Nanobody mutations against an archaeal ribonuclease P protein

The binder covers a mostly loop-built surface of ribonuclease P protein component 1 from a Euryarchaeota archaeon. This surface joins the target's N-terminus, a largely hydrophobic strand-like stretch, and a basic region toward the C-terminus. All structures and binding effects here are computed, and however plausible, none has been measured.

Target sequence: MISIMHMPWIGRELEVIGSFDPTYVGRKGLVVEETQRTLTINEEGRKICLPKQEINFKIDQEDVIIKGSYVLQRSEDRIHRKYRS

Starting nanobody: EVQLVESGGGLVQAGDSLRLSCTASGRTLSNYTSAWFRQAPGKEREFVSVIQWYDGDTDYADSVRGRFSISADSAKNTVYLQMNSLKPEDTAVYYCAVINILGERGRVAESEVNHWGQGTQVTVSS

The two are predicted to dock like this:
């Protein structure tokens, strides 16, 4: 089974679960772009650019919570990251 | 429901090795973070080791670094703790733990744990 960490997030639903900036908390929408430092979602027709470093989030309503500071890499680098023993 | 079952504990002498196993049902461990904690008699439960399944990054409490090794087997849905050069101070009940947060590479606080195992006793005699 492939972890969500090894999958593209474009087209998947993202929900911000936590942030030091409370204006991000609860933002929810489909991911339309991922860069090294940002995730952009479409929330009811409005694009919102979320700084990865400042958010904790869920993808597709999974109960796993991803700290955005852990994924400060390009999408392709995250998807292809090799397991290290 | 998620259940974590530890095994491999026992009575050994100082200097011996043991390998603990933790197998999960009701959850695929490789989607999360796994950790080991331990609790000696009369003491608070303390962090031992953590593994991030996503990239295999690990961390250890200073008291076990260099002697203990955490590893994982996704095919068996199992996390292991290899304990070498055991000391009487390592005597404790060892608990498997699952944490839903991905991103913590340092020690895990007990309050961050989402699921606990029942524990397995390790006793190290001098």
């Amino acid at each position: 089974m492939i972890s969500i960490m090894h999958m593209p997030w474009i087209g998947r639903e993202l929900e911000v679960i936590g942030s030091f900036d409370p204006t991000y908390v609860g933002r929810k929408g489909l991911v339309v772009e991922e860069t090294q430092r940002t995730l952009t979602i479409n929330e009811e027709g409005r694009k919102i650019c979320l700084p990865k470093q400042e958010i904790n989030f869920k993808i597709d309503q999974e109960d796993v919570i991803i700290k955005g500071s852990y994924v400060l890499q390009r999408s392709e680098d995250r998807i292809h990251r090799k397991y290290r023993s | 429901e998620v259940q974590l079952v530890e095994s491999g504990g026992g009575l050994v002498q100082a200097g011996d090795s043991l390998r603990l196993s933790c197998t999960a049902s009701g959850r695929t461990l490789s989607n999360y973070t796994s950790a080991w904690f331990r609790q000696a008699p009369g003491k608070e439960r303390e962090f031992v080791s953590v593994i991030q399944w996503y990239d295999g990054d690990t961390d250890y409490a200073d008291s076990v670094r260099g002697r203990f090794s955490i590893s994982a087997d996704s095919a068996k849905n199992t996390v292991y703790l290899q304990m070498n050069s055991l000391k009487p101070e390592d005597t404790a009940v060892y608990y498997c733990a699952v944490i839903n947060i991905l991103g913590e590479r340092g020690r895990v606080a007990e309050s961050e744990v989402n699921h606990w195992g029942q524990g397995t006793q390790v006793t190290v005699s001098s």

Numbering is sequential along each chain, with no antibody scheme applied. At the start, the binder's CDR1 meets target D63 and V64, and CDR2 reaches M5, H6, Y70, R81 and R84. CDR3 pairs its backbone with target I65 and K67. Each candidate carries one mutation and is compared with the parent, the best design up to that point.

Candidate 1. Against the target, L to V at position 102 makes for an essentially unchanged binder in the prediction. Like leucine, this CDR3 valine touches target M5 and V64 and forms backbone hydrogen bonds with I65 and K67, but the shorter side chain trades contact with Y70 for I66. A few contacts elsewhere lapse at no clear cost. The parent stays.

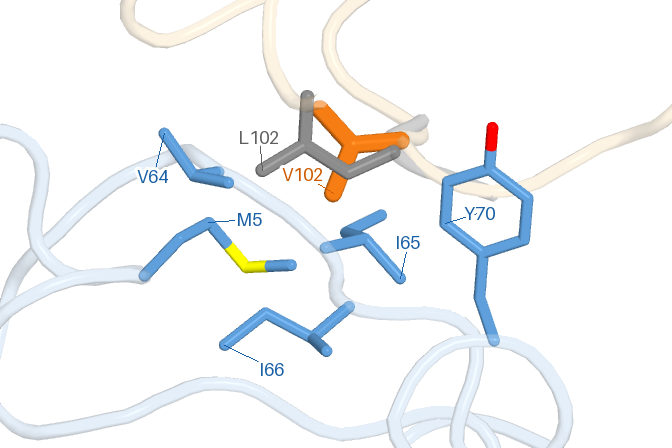
L to V at position 102 near target M5, V64, I65, I66 and Y70, with the old side chain gray, the new one orange and target residues blue. These views use one predicted model apiece and draw its polar contacts as dashes; a bond that most other predictions lack is treated as absent in the text.

Candidate 2. L to I at position 102 is likely a large improvement. Isoleucine keeps leucine's partners, target M5, V64 and Y70, and the same backbone bonds. Elsewhere, binder D55 and D57 lose their links to target R84, and binder I101 leaves I65, so the contacts do not explain the gain. Perhaps isoleucine combines the β-branching of valine, which favors an extended backbone, with enough length to reach Y70. This becomes the parent.

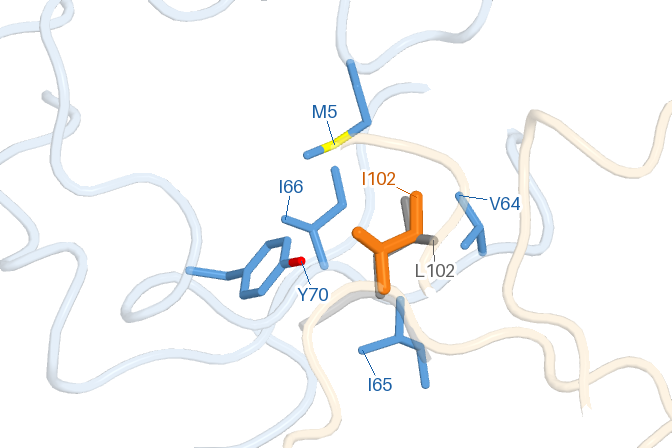
L to I at position 102, with target M5, V64, I65, I66 and Y70.

Candidate 3. N to D at position 31, assessed against the target, gives a predicted loss in affinity. The CDR1 asparagine rests against target S3, whereas aspartate only grazes S3 and V64. A negative charge may be unwelcome so near the target's acidic E62 and D63. The mutation is dropped.

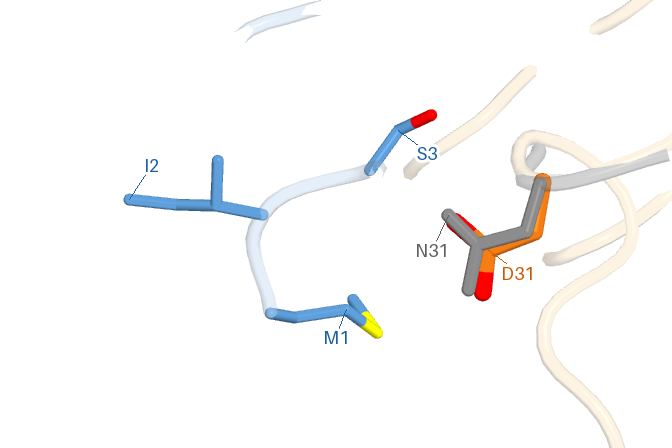
N to D at position 31, beside target M1, I2 and S3.

Candidate 4. In the model, R to N at position 105 makes for a much worse binder. The CDR3 arginine lies against target Y70, a ring that suits its long chain and flat, charged tip. Asparagine makes no lasting contact, and binder D55 also stops leaning on Y70. Contacts regained with target R84 and I65 do not compensate, which suggests that covering Y70 matters. R105 stays.

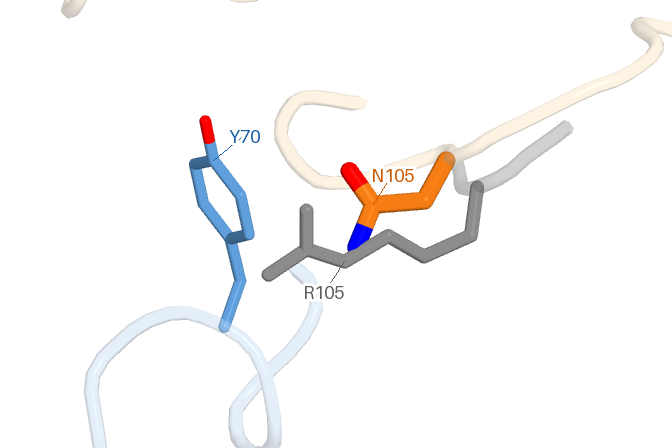
R to N at position 105, with target Y70.

Candidate 5. Y to W at position 54 is likely a major setback. In CDR2, either ring sits among target M5, H6, Y70 and R81, but only the tyrosine hydrogen-bonds to Q73 and the backbone of R78. Binder D55 also loses its close packing with Y70. The site seems to need tyrosine's hydroxyl as well as a ring, so the parent is kept.

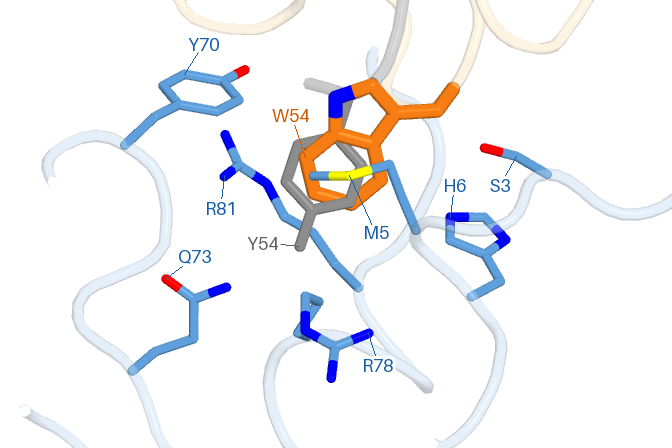
Y to W at position 54, among target S3, M5, H6, Y70, Q73, R78 and R81.

Candidate 6. G to E at position 56 brings no clear change in computed affinity. The CDR2 glycine only skims target Y83 and R84. Glutamate settles against R84, but neighboring binder D55 loses its salt bridge to target R81, and the two effects may cancel. The parent stands.

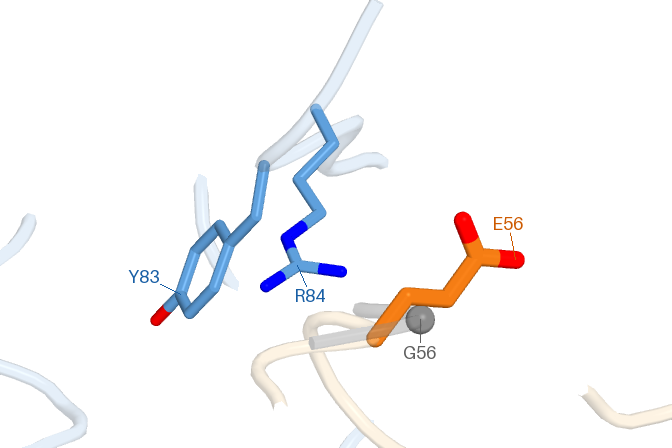
G to E at position 56, next to target Y83 and R84.

Candidate 7. Against the target, N to R at position 31 makes for a far weaker predicted binder. Arginine exchanges the contact with target S3 for one with M1 and a salt bridge to E62. Meanwhile binder Y54 loses its bond to Q73, D55 eases off Y70, and I101 shifts from K67 to I65. Accommodating the long side chain may disturb more than its salt bridge repays. It is not kept.

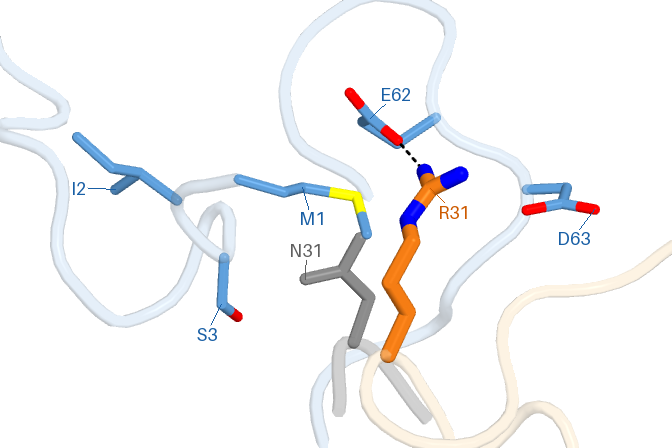
N to R at position 31, with target M1, I2, S3, E62 and D63.

Candidate 8. G to D at position 103 is expected to be a large setback. This CDR3 glycine lies lightly by target K67 and Y70. Aspartate presses against K67 and its neighbors rearrange: binder E104 gives up its salt bridge with K67 and moves onto Y70, while R105 leaves that ring. The loop probably depends on glycine's small size or backbone freedom, and G103 is retained.

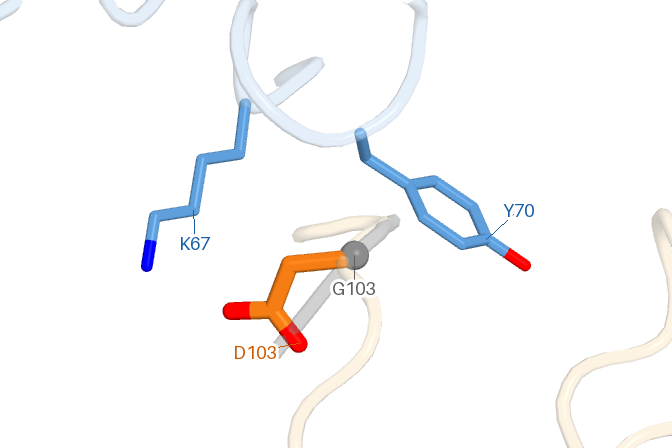
G to D at position 103, near target K67 and Y70.

Candidate 9. N to H at position 100 leaves modelled affinity about level. Both residues bond backbone to backbone with target I65, and histidine adds a hydrogen bond to the backbone of D63. That bond may simply replace one to water, leaving the main chain as this CDR3 position's real contribution. The parent is unchanged.

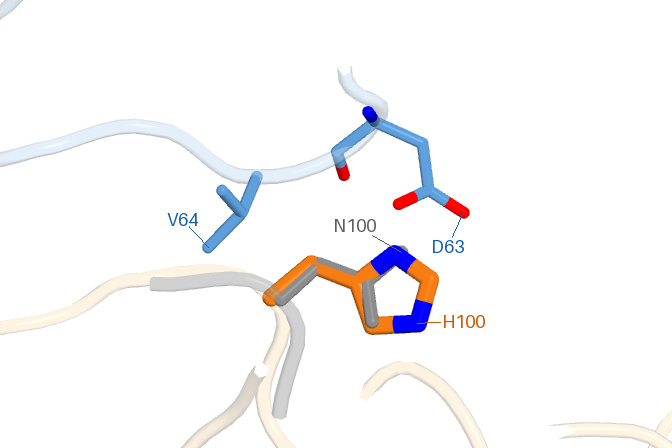
N to H at position 100, beside target D63 and V64.

Candidate 10. Against the target, T to Y at position 28 makes for much the same binder by prediction. Both CDR1 side chains touch only target M1. A chain terminus is often mobile and may offer a larger ring little to grip. The mutation is left behind.

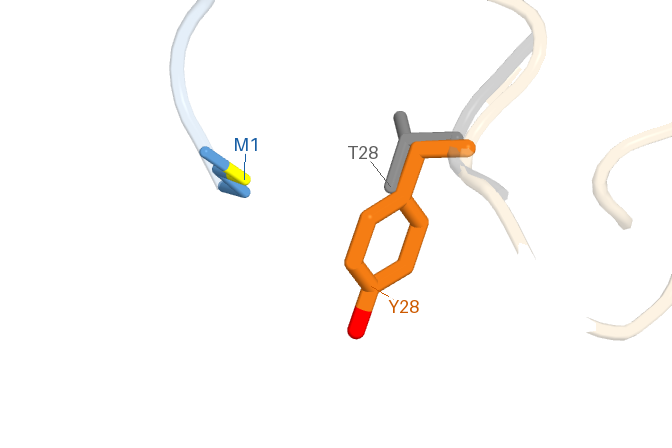
T to Y at position 28, with target M1.

Candidate 11. A to P at position 109 is likely an improvement. Neither residue at this CDR3 position keeps in touch with the target, although binder D55 recovers its backbone hydrogen bond with target R84. The effect appears indirect, with proline perhaps stiffening the loop in a useful shape. This candidate is the new parent.

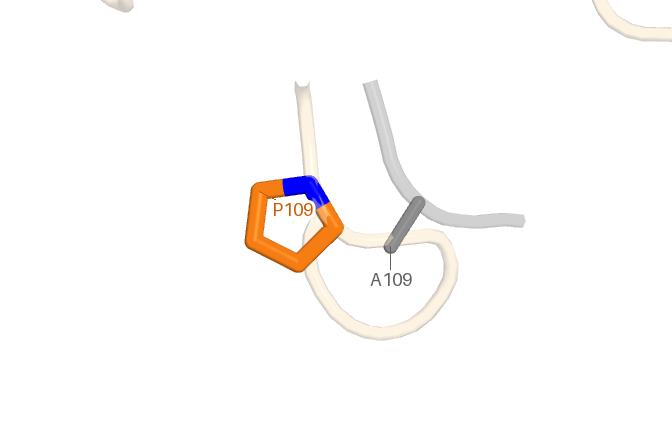
A to P at position 109, with no target residue close enough to draw.

Candidate 12. D to S at position 55 comes out as a loss in predicted affinity. Serine preserves this CDR2 position's hydrogen bond and contact with target Y70. It gives up the salt bridge and packing with R81, along with the backbone bond to R84. An acid evidently suits this basic region better, and D55 stays.

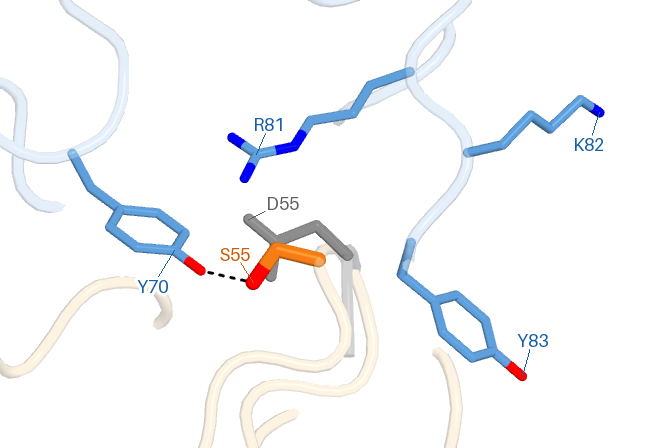
D to S at position 55, with target Y70, R81, K82 and Y83.

Candidate 13. In the calculation, I to P at position 102 makes for a much poorer binder. Isoleucine nestles among target M5, V64 and Y70, while the proline variant cannot be placed reliably, so its contacts are unknown. Proline lacks a backbone NH and would be expected to break the pairing with target I65 and K67. The parent is kept.

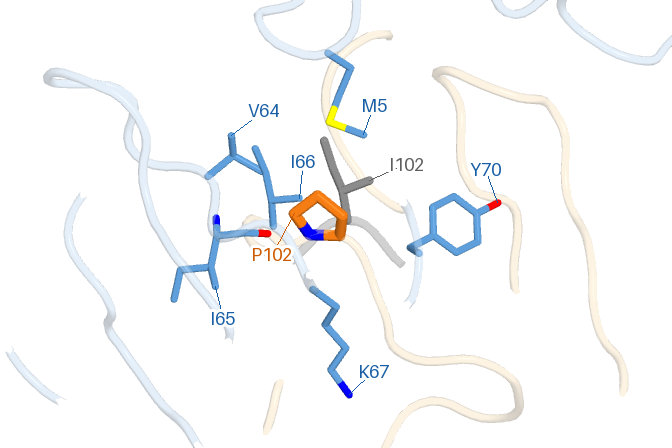
I to P at position 102, laid onto the parent's pose, with target M5, V64, I65, I66, K67 and Y70.

Candidate 14. I to Y at position 102 is likely a severe setback. Again the model finds no dependable binding arrangement. Tyrosine can still form backbone hydrogen bonds, so the probable trouble is its bulk and polar tip in a hollow that accepts valine, leucine and isoleucine. I102 remains.

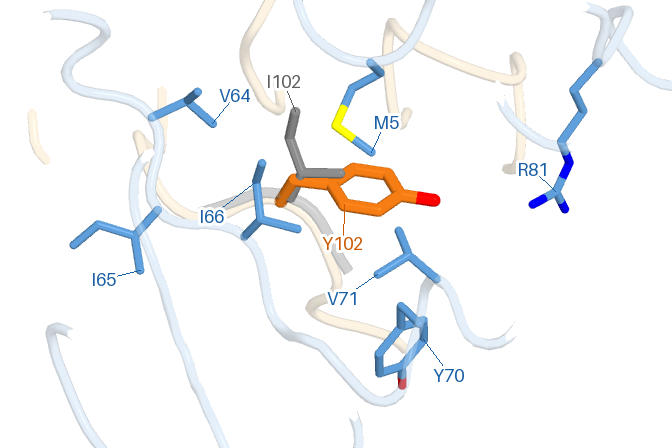
I to Y at position 102, with target M5, V64, I65, I66, Y70, V71 and R81.

Candidate 15. E to V at position 104 yields a computed gain in affinity. The CDR3 glutamate forms a salt bridge with target K67, which valine merely brushes, so the contacts do not account for the result. An exposed salt bridge can be worth little, and valine may favor the loop's bound shape. It is carried into the parent.

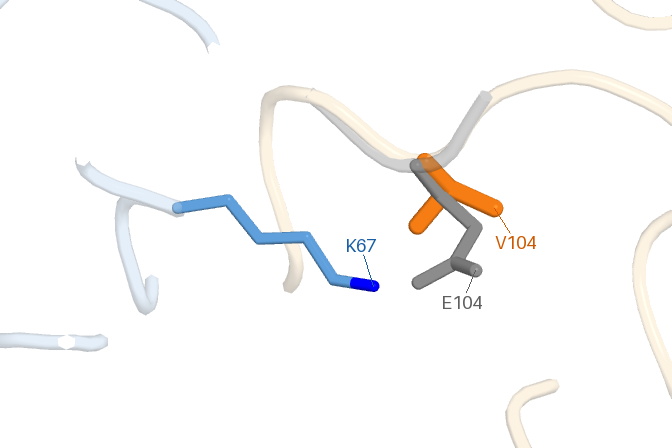
E to V at position 104, beside target K67.

Candidate 16. Against the target, N to S at position 31 makes for a binder predicted to be about as good. In this parent the asparagine only glances off target M1, S3 and V64, and serine keeps just a faint contact with V64. Small neutral residues seem tolerated here, unlike either charged one tried. The parent stays.

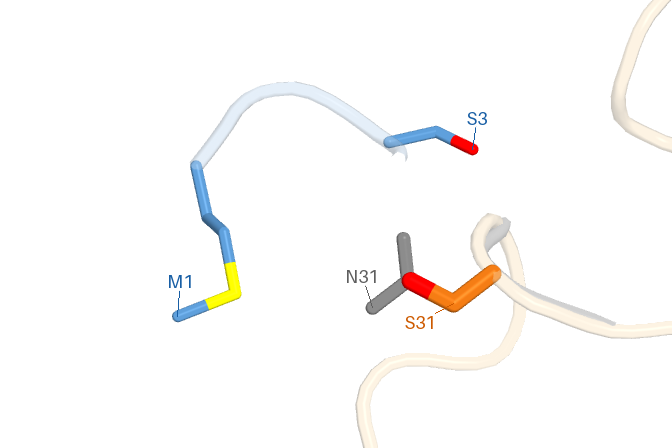
N to S at position 31, near target M1 and S3.

The best design overall is candidate 15, which combines L to I at position 102, A to P at position 109 and E to V at position 104. It has a confidently modelled interface and is predicted to bind far better than the starting nanobody.

Final sequence: EVQLVESGGGLVQAGDSLRLSCTASGRTLSNYTSAWFRQAPGKEREFVSVIQWYDGDTDYADSVRGRFSISADSAKNTVYLQMNSLKPEDTAVYYCAVINIIGVRGRVPESEVNHWGQGTQVTVSS

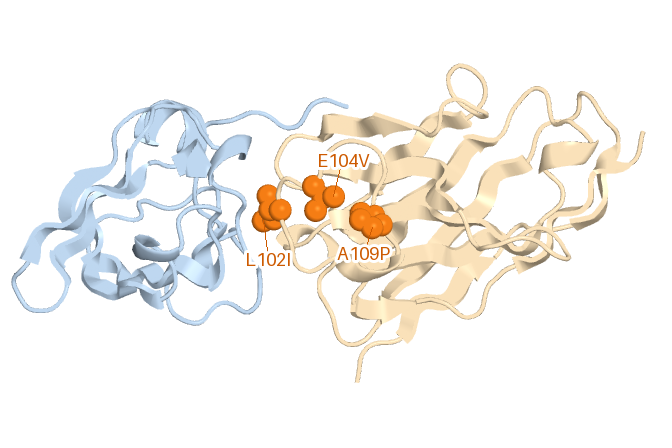
The final complex, with the target pale blue, the binder pale orange and the side chains that differ from the start as orange spheres.

The predictions favor a binder that pairs its CDR3 backbone with target I65 and K67 and fills the hollow between M5, V64 and Y70 with a medium-sized aliphatic residue at position 102, preferably isoleucine. Around target Y70, they favor arginine at binder position 105, tyrosine at 54 to bond with Q73 and R78, and aspartate at 55 to pair with R81. Binder R27 and Y32 hold target D63 in both the starting and final models, though neither is tested. Glycine at 103, valine at 104 and proline at 109 are preferred despite little direct contact, possibly for loop shape.

The predictions argue against proline or tyrosine at 102, aspartate at 103, tryptophan at 54, shorter neutral residues at 55 or 105, and a charge at 31. The larger side chains tried at 28, 56 and 100 bring no clear benefit, and a salt bridge to target E62 or K67 is no guarantee of better predicted binding.